The starting design is a 76-residue minibinder that lies across a largely loop-built surface of its target, the sulfur oxidation c-type cytochrome SoxX from Alphaproteobacteria.

The starting binder is: SEEEERLLVKLLKKYGLNGKDSAEGQIYREYFDDPEFAKYDDDEEDDEELSDEEFDELNRLFNKLMKKKFKGKFKF

The target is: MLSARLTLAAAALCAGITAAAAKDIPPGDVKIVDGKLAEAVSDTAASAADGRKFFADRKLGNCLACHANSDLSEQQFHGEVGPSMDGVGARWTPEELRAIVVNSKAVFGAQTVMPGFYSLEVGKDVAEKFQGKTILSAEQVESIVAYLATLK

Backbone model:
């Protein structure tokens, strides 16, 4: 009986150290304070190059629908509903950018048109298979933030 | 116009954005009172893809209608 308890503890240590499982902060546990989100929502290494692709991807956040971005001049459509992303990494810290992408309404209030891309407050009236999900994954959020931080 | 709004809804439905957790769907749902938008078919939307041209038309219409609706409210 004691050996089984010690075996479970050792297995838990191995399972607890299993880096095979990425550690995402669930959207409901995100804490935005004073317009900043200091902790990354994914422990997967962020890639600015992947963030650039995710920013341009019409099937993900579709960011170009509202934001022009001269770094993506090969893309045909750039919207103007929101501000241009040119220089955005000089205007905001990475922690502020993360907060905005995760839950822009928590940063700017209900007046912003931009939805939270890692928030369960969106998606209430969606098909059952999408309920409880966010628009972007935690990894996609972090890579987009890393990309935006490079736009100076 | 009403014709442009109907086309936007048609395109949003074609890609399944009325039933998916998408930025366009959430913005439309929040800022337009259109009961037809909530009608979706779970089985159909996973297999349909918009062409690049259809996406550009969707984005163009979306941008046009949102600019008209909000009249320059561009903080982020």
């Amino acid at each position: 009986m004691l050996s089984a308890r010690l075996t479970l503890a050792a297995a838990a240590l191995c399972a607890g150290i299993t880096a095979a499982a990425a550690k995402d902060i669930p959207p409901g546990d995100v804490k935005i304070v004073d317009g900043k989100l200091a902790e990354a929502v994914s422990d997967t290494a962020a890639s600015a190059a992947d963030g650039r692709k995710f920013f341009a991807d019409r099937k993900l956040g579709n960011c170009l629908a509202c934001h022009a971005n001269s770094d993506l001049s090969e893309q045909q459509f750039h919207g103007e509903v929101g501000p241009s992303m040119d220089g955005v990494g000089a205007r905001w810290t990475p922690e502020e950018l993360r907060a905005i992408v995760v839950n822009s309404k928590a940063v700017f209030g209900a007046q912003t048109v931009m939805p939270g891309f890692y928030s369960l407050e969106v998606g209430k009236d969606v098909a059952e298979k999408f309920q409880g999900k966010t628009i972007l994954s935690a990894e996609q959020v972090e890579s987009i933030v890393a990309y935006l931080a490079t736009l100076k | 116009s009403e014709e442009e709004e109907r086309l936007l809804v048609k395109l949003l439905k074609k890609y399944g954005l009325n039933g998916k957790d998408s930025a366009e769907g959430q913005i439309y749902r929040e800022y337009f009172d259109d009961p037809e938008f909530a009608k979706y078919d779970d089985d159909e939307e996973d297999d349909e893809e918009l062409s690049d041209e259809e996406f550009d038309e969707l984005n163009r219409l979306f941008n046009k209608l949102m600019k008209k609706k909000f009249k320059g409210k561009f903080k982020f």

The binder's second helix rests against target P115, F117 and V122, while its third runs past target R58, F77 and V81. Salt bridges tie the binder to target R58, K59, E80 and K105, and its terminal residue, F76, reaches into a mostly hydrophobic pocket. All structures and changes in binding described here are computational predictions, unconfirmed by measurement. Each trial modifies the incumbent, the best design so far, and is compared with it.

The first trial makes Y15S in the binder's first helix, where the tyrosine leans on target K59. Computationally, this binder binds comparably to the incumbent, which is retained. The serine finds no lasting partner, and binder F76 loses its contact with target W92, so neither contact appears essential.

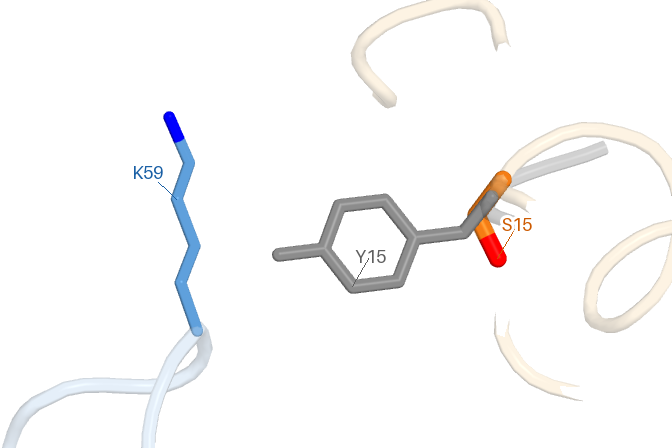
Y15S is shown beside target K59, with the old side chain in gray, the new one in orange and target residues in blue. Here and below, any dashes link polar atoms that lie close in one sampled model; the discussion ignores those that don't recur across predictions.

The second trial pairs N18Y with K20D in a binder loop, where N18 grazes target D125 and K20 lies against target F130. Predicted binding goes down, and the pair is discarded. No reliable pose emerges. Aspartate may be too short to cover the target's ring as lysine does, but its effect cannot be separated from the tyrosine's.

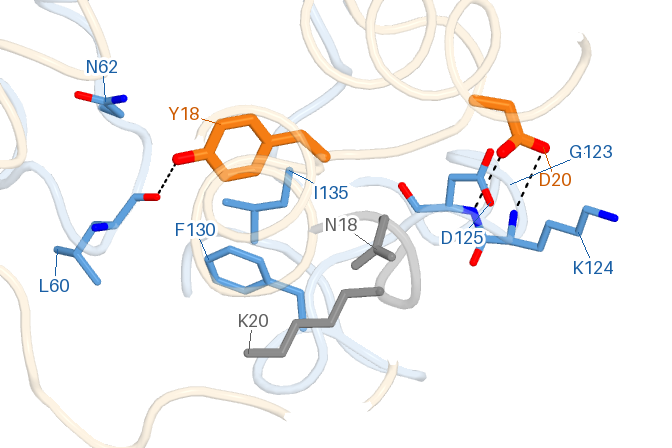
N18Y and K20D are shown with target residues including D125 and F130, the old binder overlaid on the new pose.

The third trial makes K20V alone, again replacing the lysine that meets target F130. With this replacement, modelled binding falls and the incumbent stands. The pose is again uncertain, but here the loss belongs to one position. Since valine is hydrophobic, the lysine probably offers something more, such as reach or a positive charge near the aromatic ring.

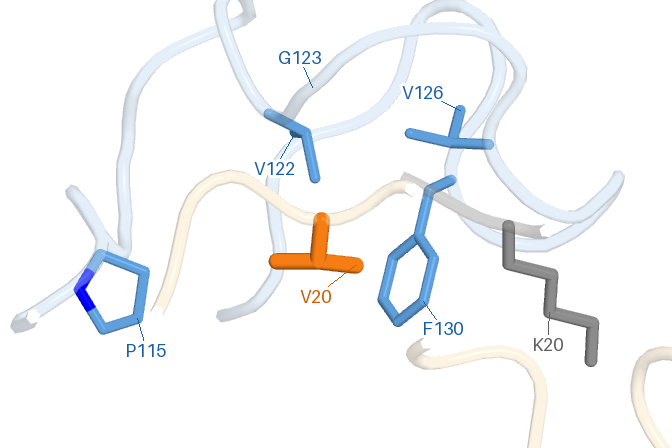
K20V is shown with target V122, V126 and F130, the old binder overlaid on the new pose.

The fourth trial combines E49Y and N59V. Binder E49 forms a salt bridge with target K59, while binder N59 hydrogen-bonds to target N62 and touches target A65 and F77. The pair is predicted to hinder binding and is dropped. The tyrosine still touches target K59 and the valine target A65, but both polar interactions disappear, which plausibly explains the decline. Binder positions 59 and 63 also lose target F77, although binder F62 gains target C66.

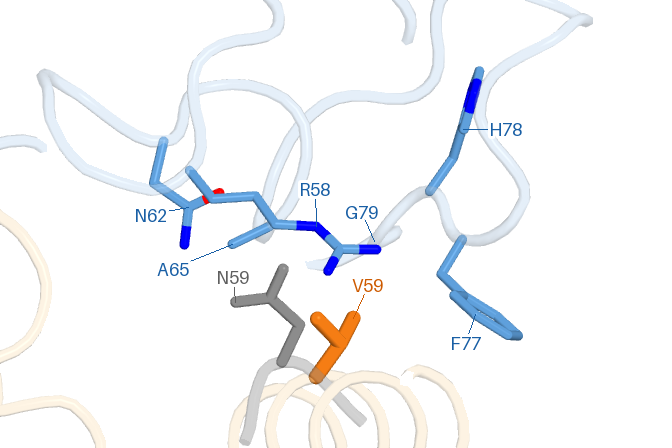
N59V is shown among target R58, N62, A65 and F77.

The fifth trial makes D52W and F74N, replacing an aspartate paired with target R58 and a phenylalanine resting on target V81. The pair can be called neutral for predicted binding and is not adopted. The tryptophan lies against target R58, while the asparagine hydrogen-bonds to the backbone of target V81 and touches target V113. The new interactions may roughly repay those surrendered.

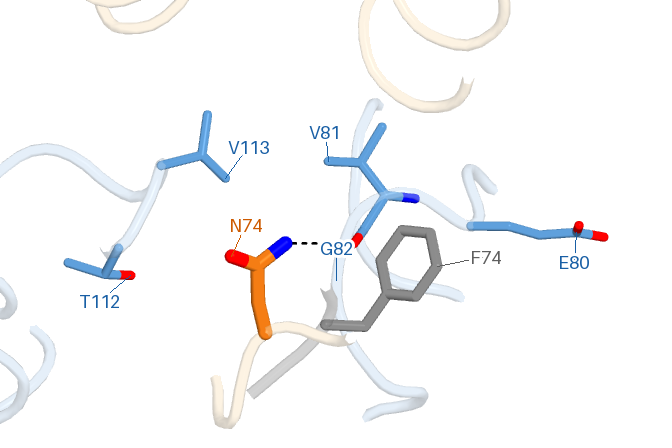
F74N is shown near target V81, T112 and V113.

The sixth trial joins I27K, at a second-helix contact with target P115, to E49W, at the salt bridge with target K59. In the computation this binder compares unfavorably with the incumbent and is set aside. It cannot be placed with confidence, so any explanation is tentative, but a charge at a nonpolar contact and the removal of an ion pair could both be costly.

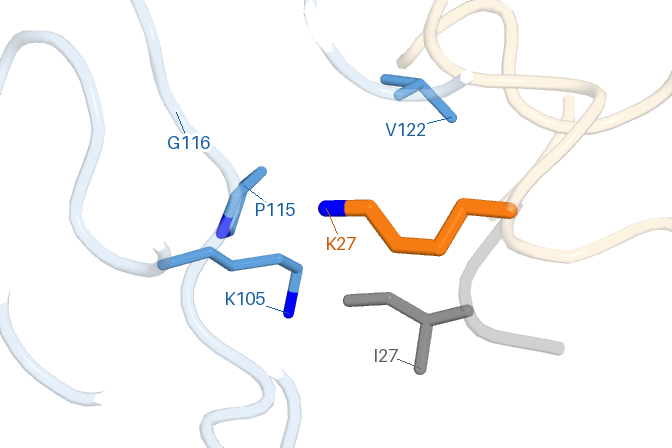
I27K is shown with target K105, P115 and V122, the old binder overlaid on the new pose.

The seventh trial introduces N63P in the third helix, where the asparagine sits against target F77 and G79. Predicted binding drops sharply, leaving the incumbent in place. No dependable pose is found. Proline lacks the backbone amide hydrogen that a helix uses, so it probably distorts a segment carrying much of the interface.

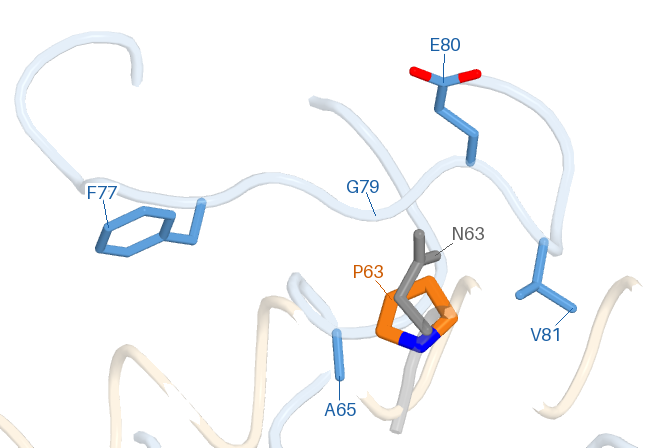
N63P is shown near target F77, G79 and E80.

The eighth trial makes N59D and F70Y, at binder residues that respectively hydrogen-bond to target N62 and touch target V113. With these replacements, computed binding stays about level, and the incumbent is kept. Both contacts survive, and binder D59 adds a salt bridge to target R58. That gain may be offset elsewhere: binder D52 loses its bridge to the same arginine, binder Y31 its hydrogen bond to target T112, and binder K67 its packing against target E80.

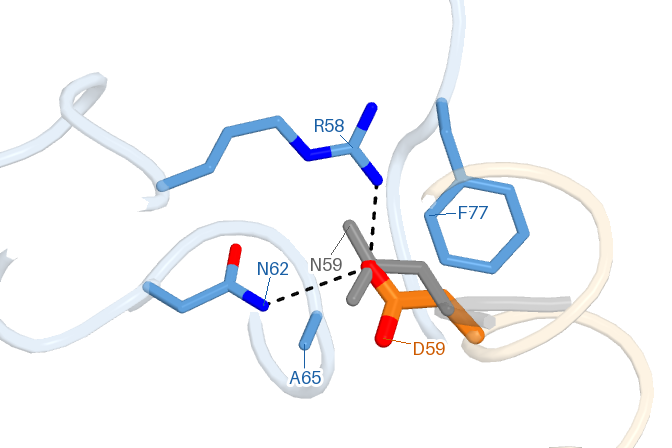
N59D is shown among target R58, N62, A65 and F77.

The ninth trial combines F55W and N63D in the third helix, where the phenylalanine covers target R58 and the asparagine meets target F77 and G79. The pair is predicted to help binding, and this design becomes the incumbent. The earlier packing persists, and binder D63 adds a hydrogen bond to the backbone of target E80. That bond may contribute, as may a broader aromatic face against the arginine, but the credit cannot be divided.

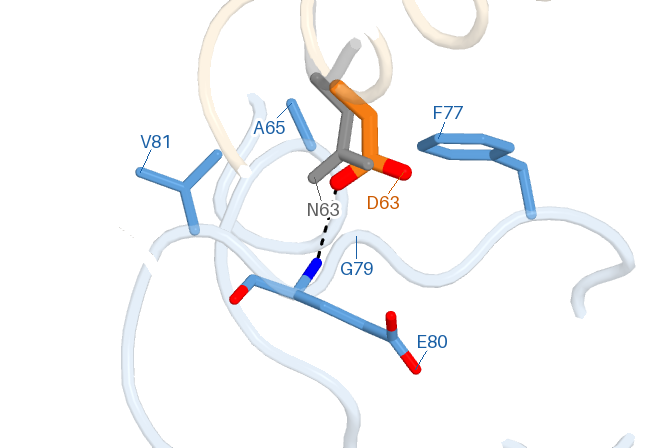
N63D is shown near target F77, G79 and E80.

The tenth trial makes D63A and F76Y. Binder D63 holds the new backbone hydrogen bond, and binder F76 occupies the pocket lined by target H67, M85, V88, W92, L97, I100, F108 and M114. The pair is a heavy loser in predicted binding and is rejected. The pose is unresolved. Alanine cannot make the side-chain bond, and tyrosine would bring a hydroxyl into greasy surroundings, so either could be responsible.

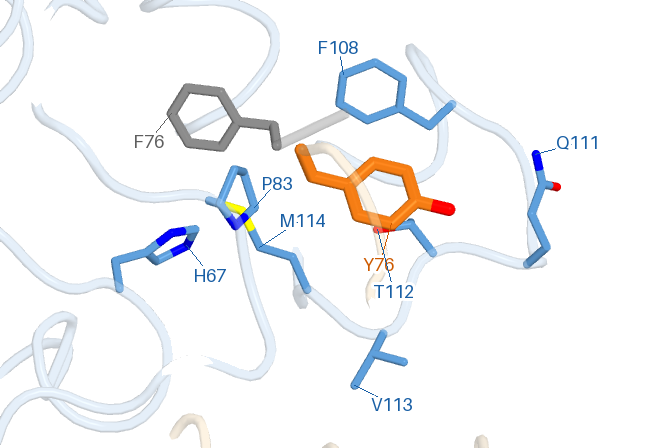
F76Y is shown with target residues including H67, F108 and M114.

The eleventh trial pairs N18K, at a glancing contact with target D125, with W55Q, at the ring covering target R58. Computationally, this binder binds far less favorably than the incumbent and is abandoned. Both new residues keep the same partners, while binder Y40 loses target A127. These modest changes hardly explain so large a decline, although losing an aromatic face against arginine is one candidate.

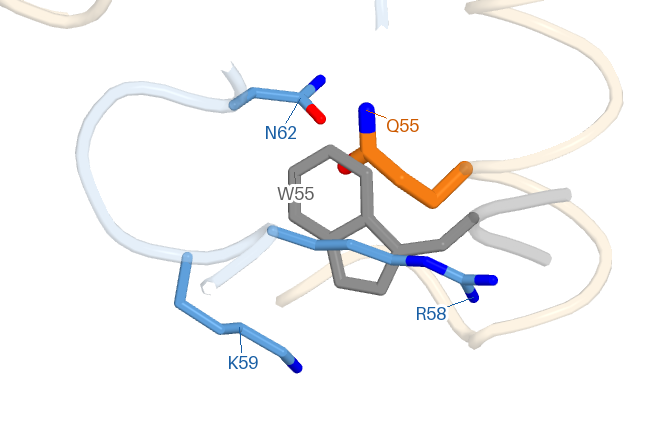
W55Q is shown beside target R58, K59 and N62.

The twelfth trial makes E30D, shortening the second-helix glutamate that forms a salt bridge with target K105. Predicted binding goes down, so the glutamate stays. The aspartate has no stable contact, and the binder shifts: its G19, K20 and A23 lose target A127, F130 and F117, respectively, while its D52 gains packing against target R58. The charge is unchanged, which suggests that reach matters here and that the bridge helps to position the binder.

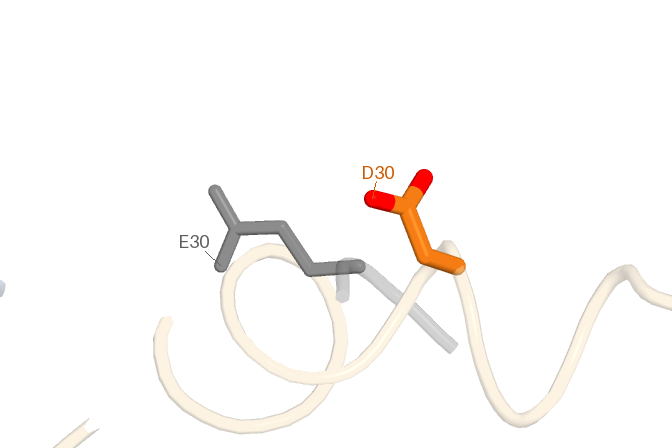
E30D is shown with the old binder overlaid on the new pose and no target residue near enough to draw.

The thirteenth trial introduces D21P in the loop before the second helix, where the aspartate touches target V122. With this replacement, modelled binding rises, and the proline is carried forward. It nestles among target V126, F130, K133, T134 and I135, while binder A23 gains target P115 and binder F74 gains target Q111. A nonpolar ring probably suits this partly hydrophobic patch better than a carboxylate, and it may also stiffen the loop.

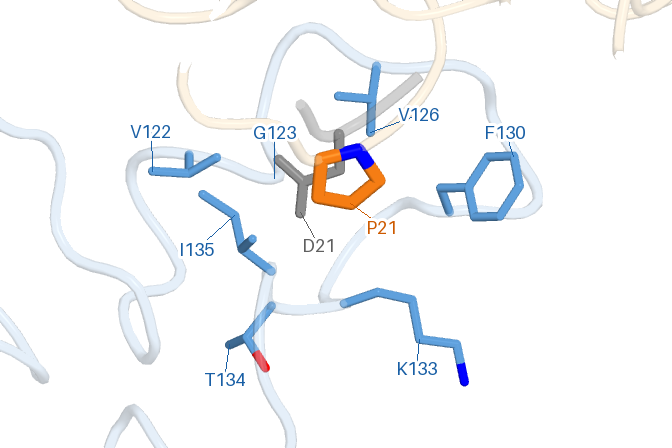
D21P is shown among target V122, V126, F130, K133, T134 and I135.

The fourteenth trial combines Q26F and K75P. Binder Q26 lies against target P115 and V122, and binder K75 against target F108. The pair is predicted to hinder binding severely and is not kept. Both positions retain their partners and binder N59 gains target A65, but binder P21 loses target K133 and I135. The phenylalanine might displace the nearby loop, or the proline might constrain the tail beside binder F76; the contacts do not settle the matter.

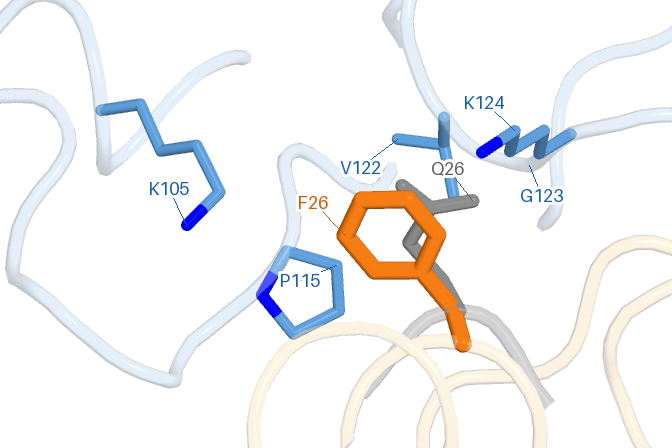
Q26F is shown near target K105, P115 and V122.

The fifteenth trial makes R29Y, where the arginine rests on target D125, together with F76H in the target's pocket. This pair ranks as a large loss for predicted binding, and the incumbent remains. No trustworthy pose is obtained. As with tyrosine, a more polar ring at binder position 76 may suit the pocket poorly, though neither replacement is tested alone.

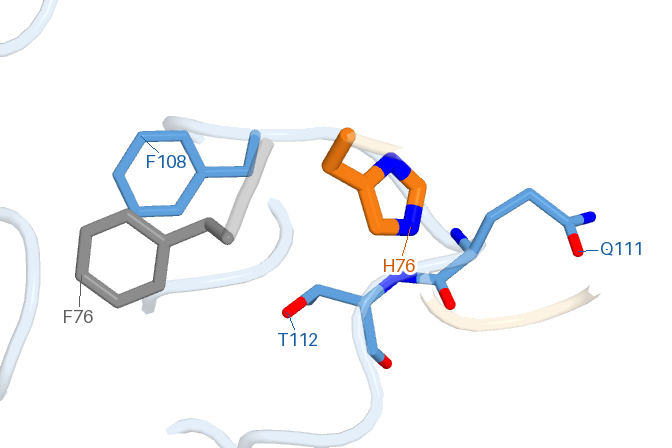
F76H is shown with target F108, Q111 and T112, the old binder overlaid on the new pose.

The sixteenth trial couples S22N, at a serine that skims target V122 and I135, with K75P, at the contact with target F108. Computed binding is far less favorable than the incumbent's, and both replacements are discarded. The asparagine brushes only target I135, the proline still meets target F108, and binder P21 again loses target I135. Two large declines sharing K75P cast suspicion on it, perhaps through a restricted tail backbone, without isolating it.

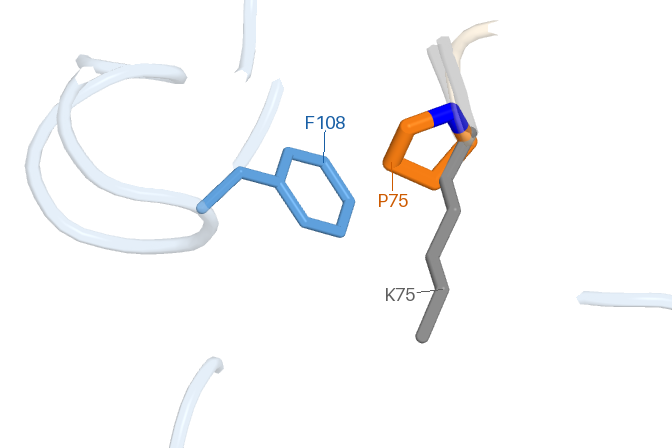
K75P is shown beside target F108.

The seventeenth trial makes D47N and E49D in the binder's acidic loop, where D47 has no persistent partner and E49 pairs with target K59. Predicted binding goes up, and both replacements are adopted. Binder N47 remains unengaged and binder D49 keeps the salt bridge, so the contacts do not explain the gain. Reduced repulsion within the loop or a less mobile bridging side chain might contribute.

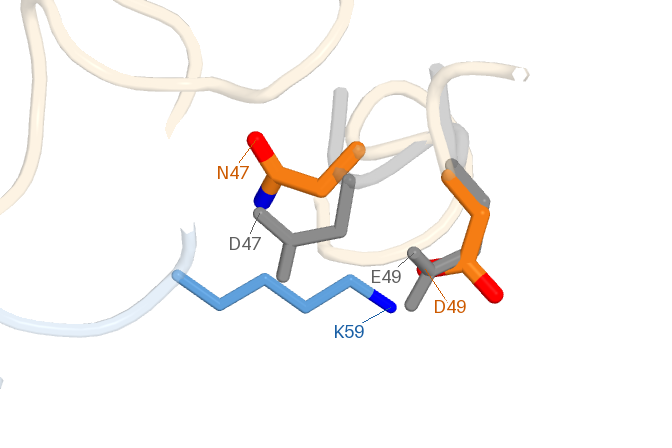
E49D and D47N are shown with target K59.

This design is the best overall, and its predicted binding is far better than that of the starting design, with a confidently modelled interface. It carries D21P, D47N, E49D, F55W and N63D.

Its sequence is: SEEEERLLVKLLKKYGLNGKPSAEGQIYREYFDDPEFAKYDDDEEDNEDLSDEEWDELNRLFDKLMKKKFKGKFKF

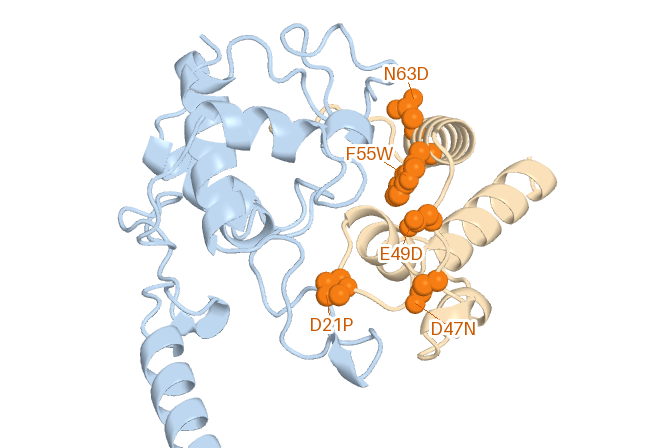
The final complex is shown with the target in pale blue, the binder in pale orange and the side chains that differ from the start as orange spheres.

Against SoxX, the predictions favor a binder that combines nonpolar anchors with well-placed acids. The preferred anchors are phenylalanine at binder position 76 for the hydrophobic pocket, proline at 21 for the patch around target F130 and I135, and an aromatic ring at 55 over target R58. Lysine is favored at binder position 20, against target F130, and probably a nonpolar side chain at 27, against target P115. The evidence for positions 27, 55 and 76 comes only from paired replacements.

Among polar contacts, the predictions favor the full length of glutamate at binder position 30 to reach target K105. Paired trials also support an acid at 49 for target K59, a hydrogen-bonding side chain at 59 for target N62, and aspartate at 63 for the backbone of target E80. Binder positions 15, 52, 70 and 74 appear more tolerant. The predictions disfavor shorter side chains at binder positions 20 and 30 and proline at 63 in the third helix, and, less certainly, proline at 75 or a polar ring at 76.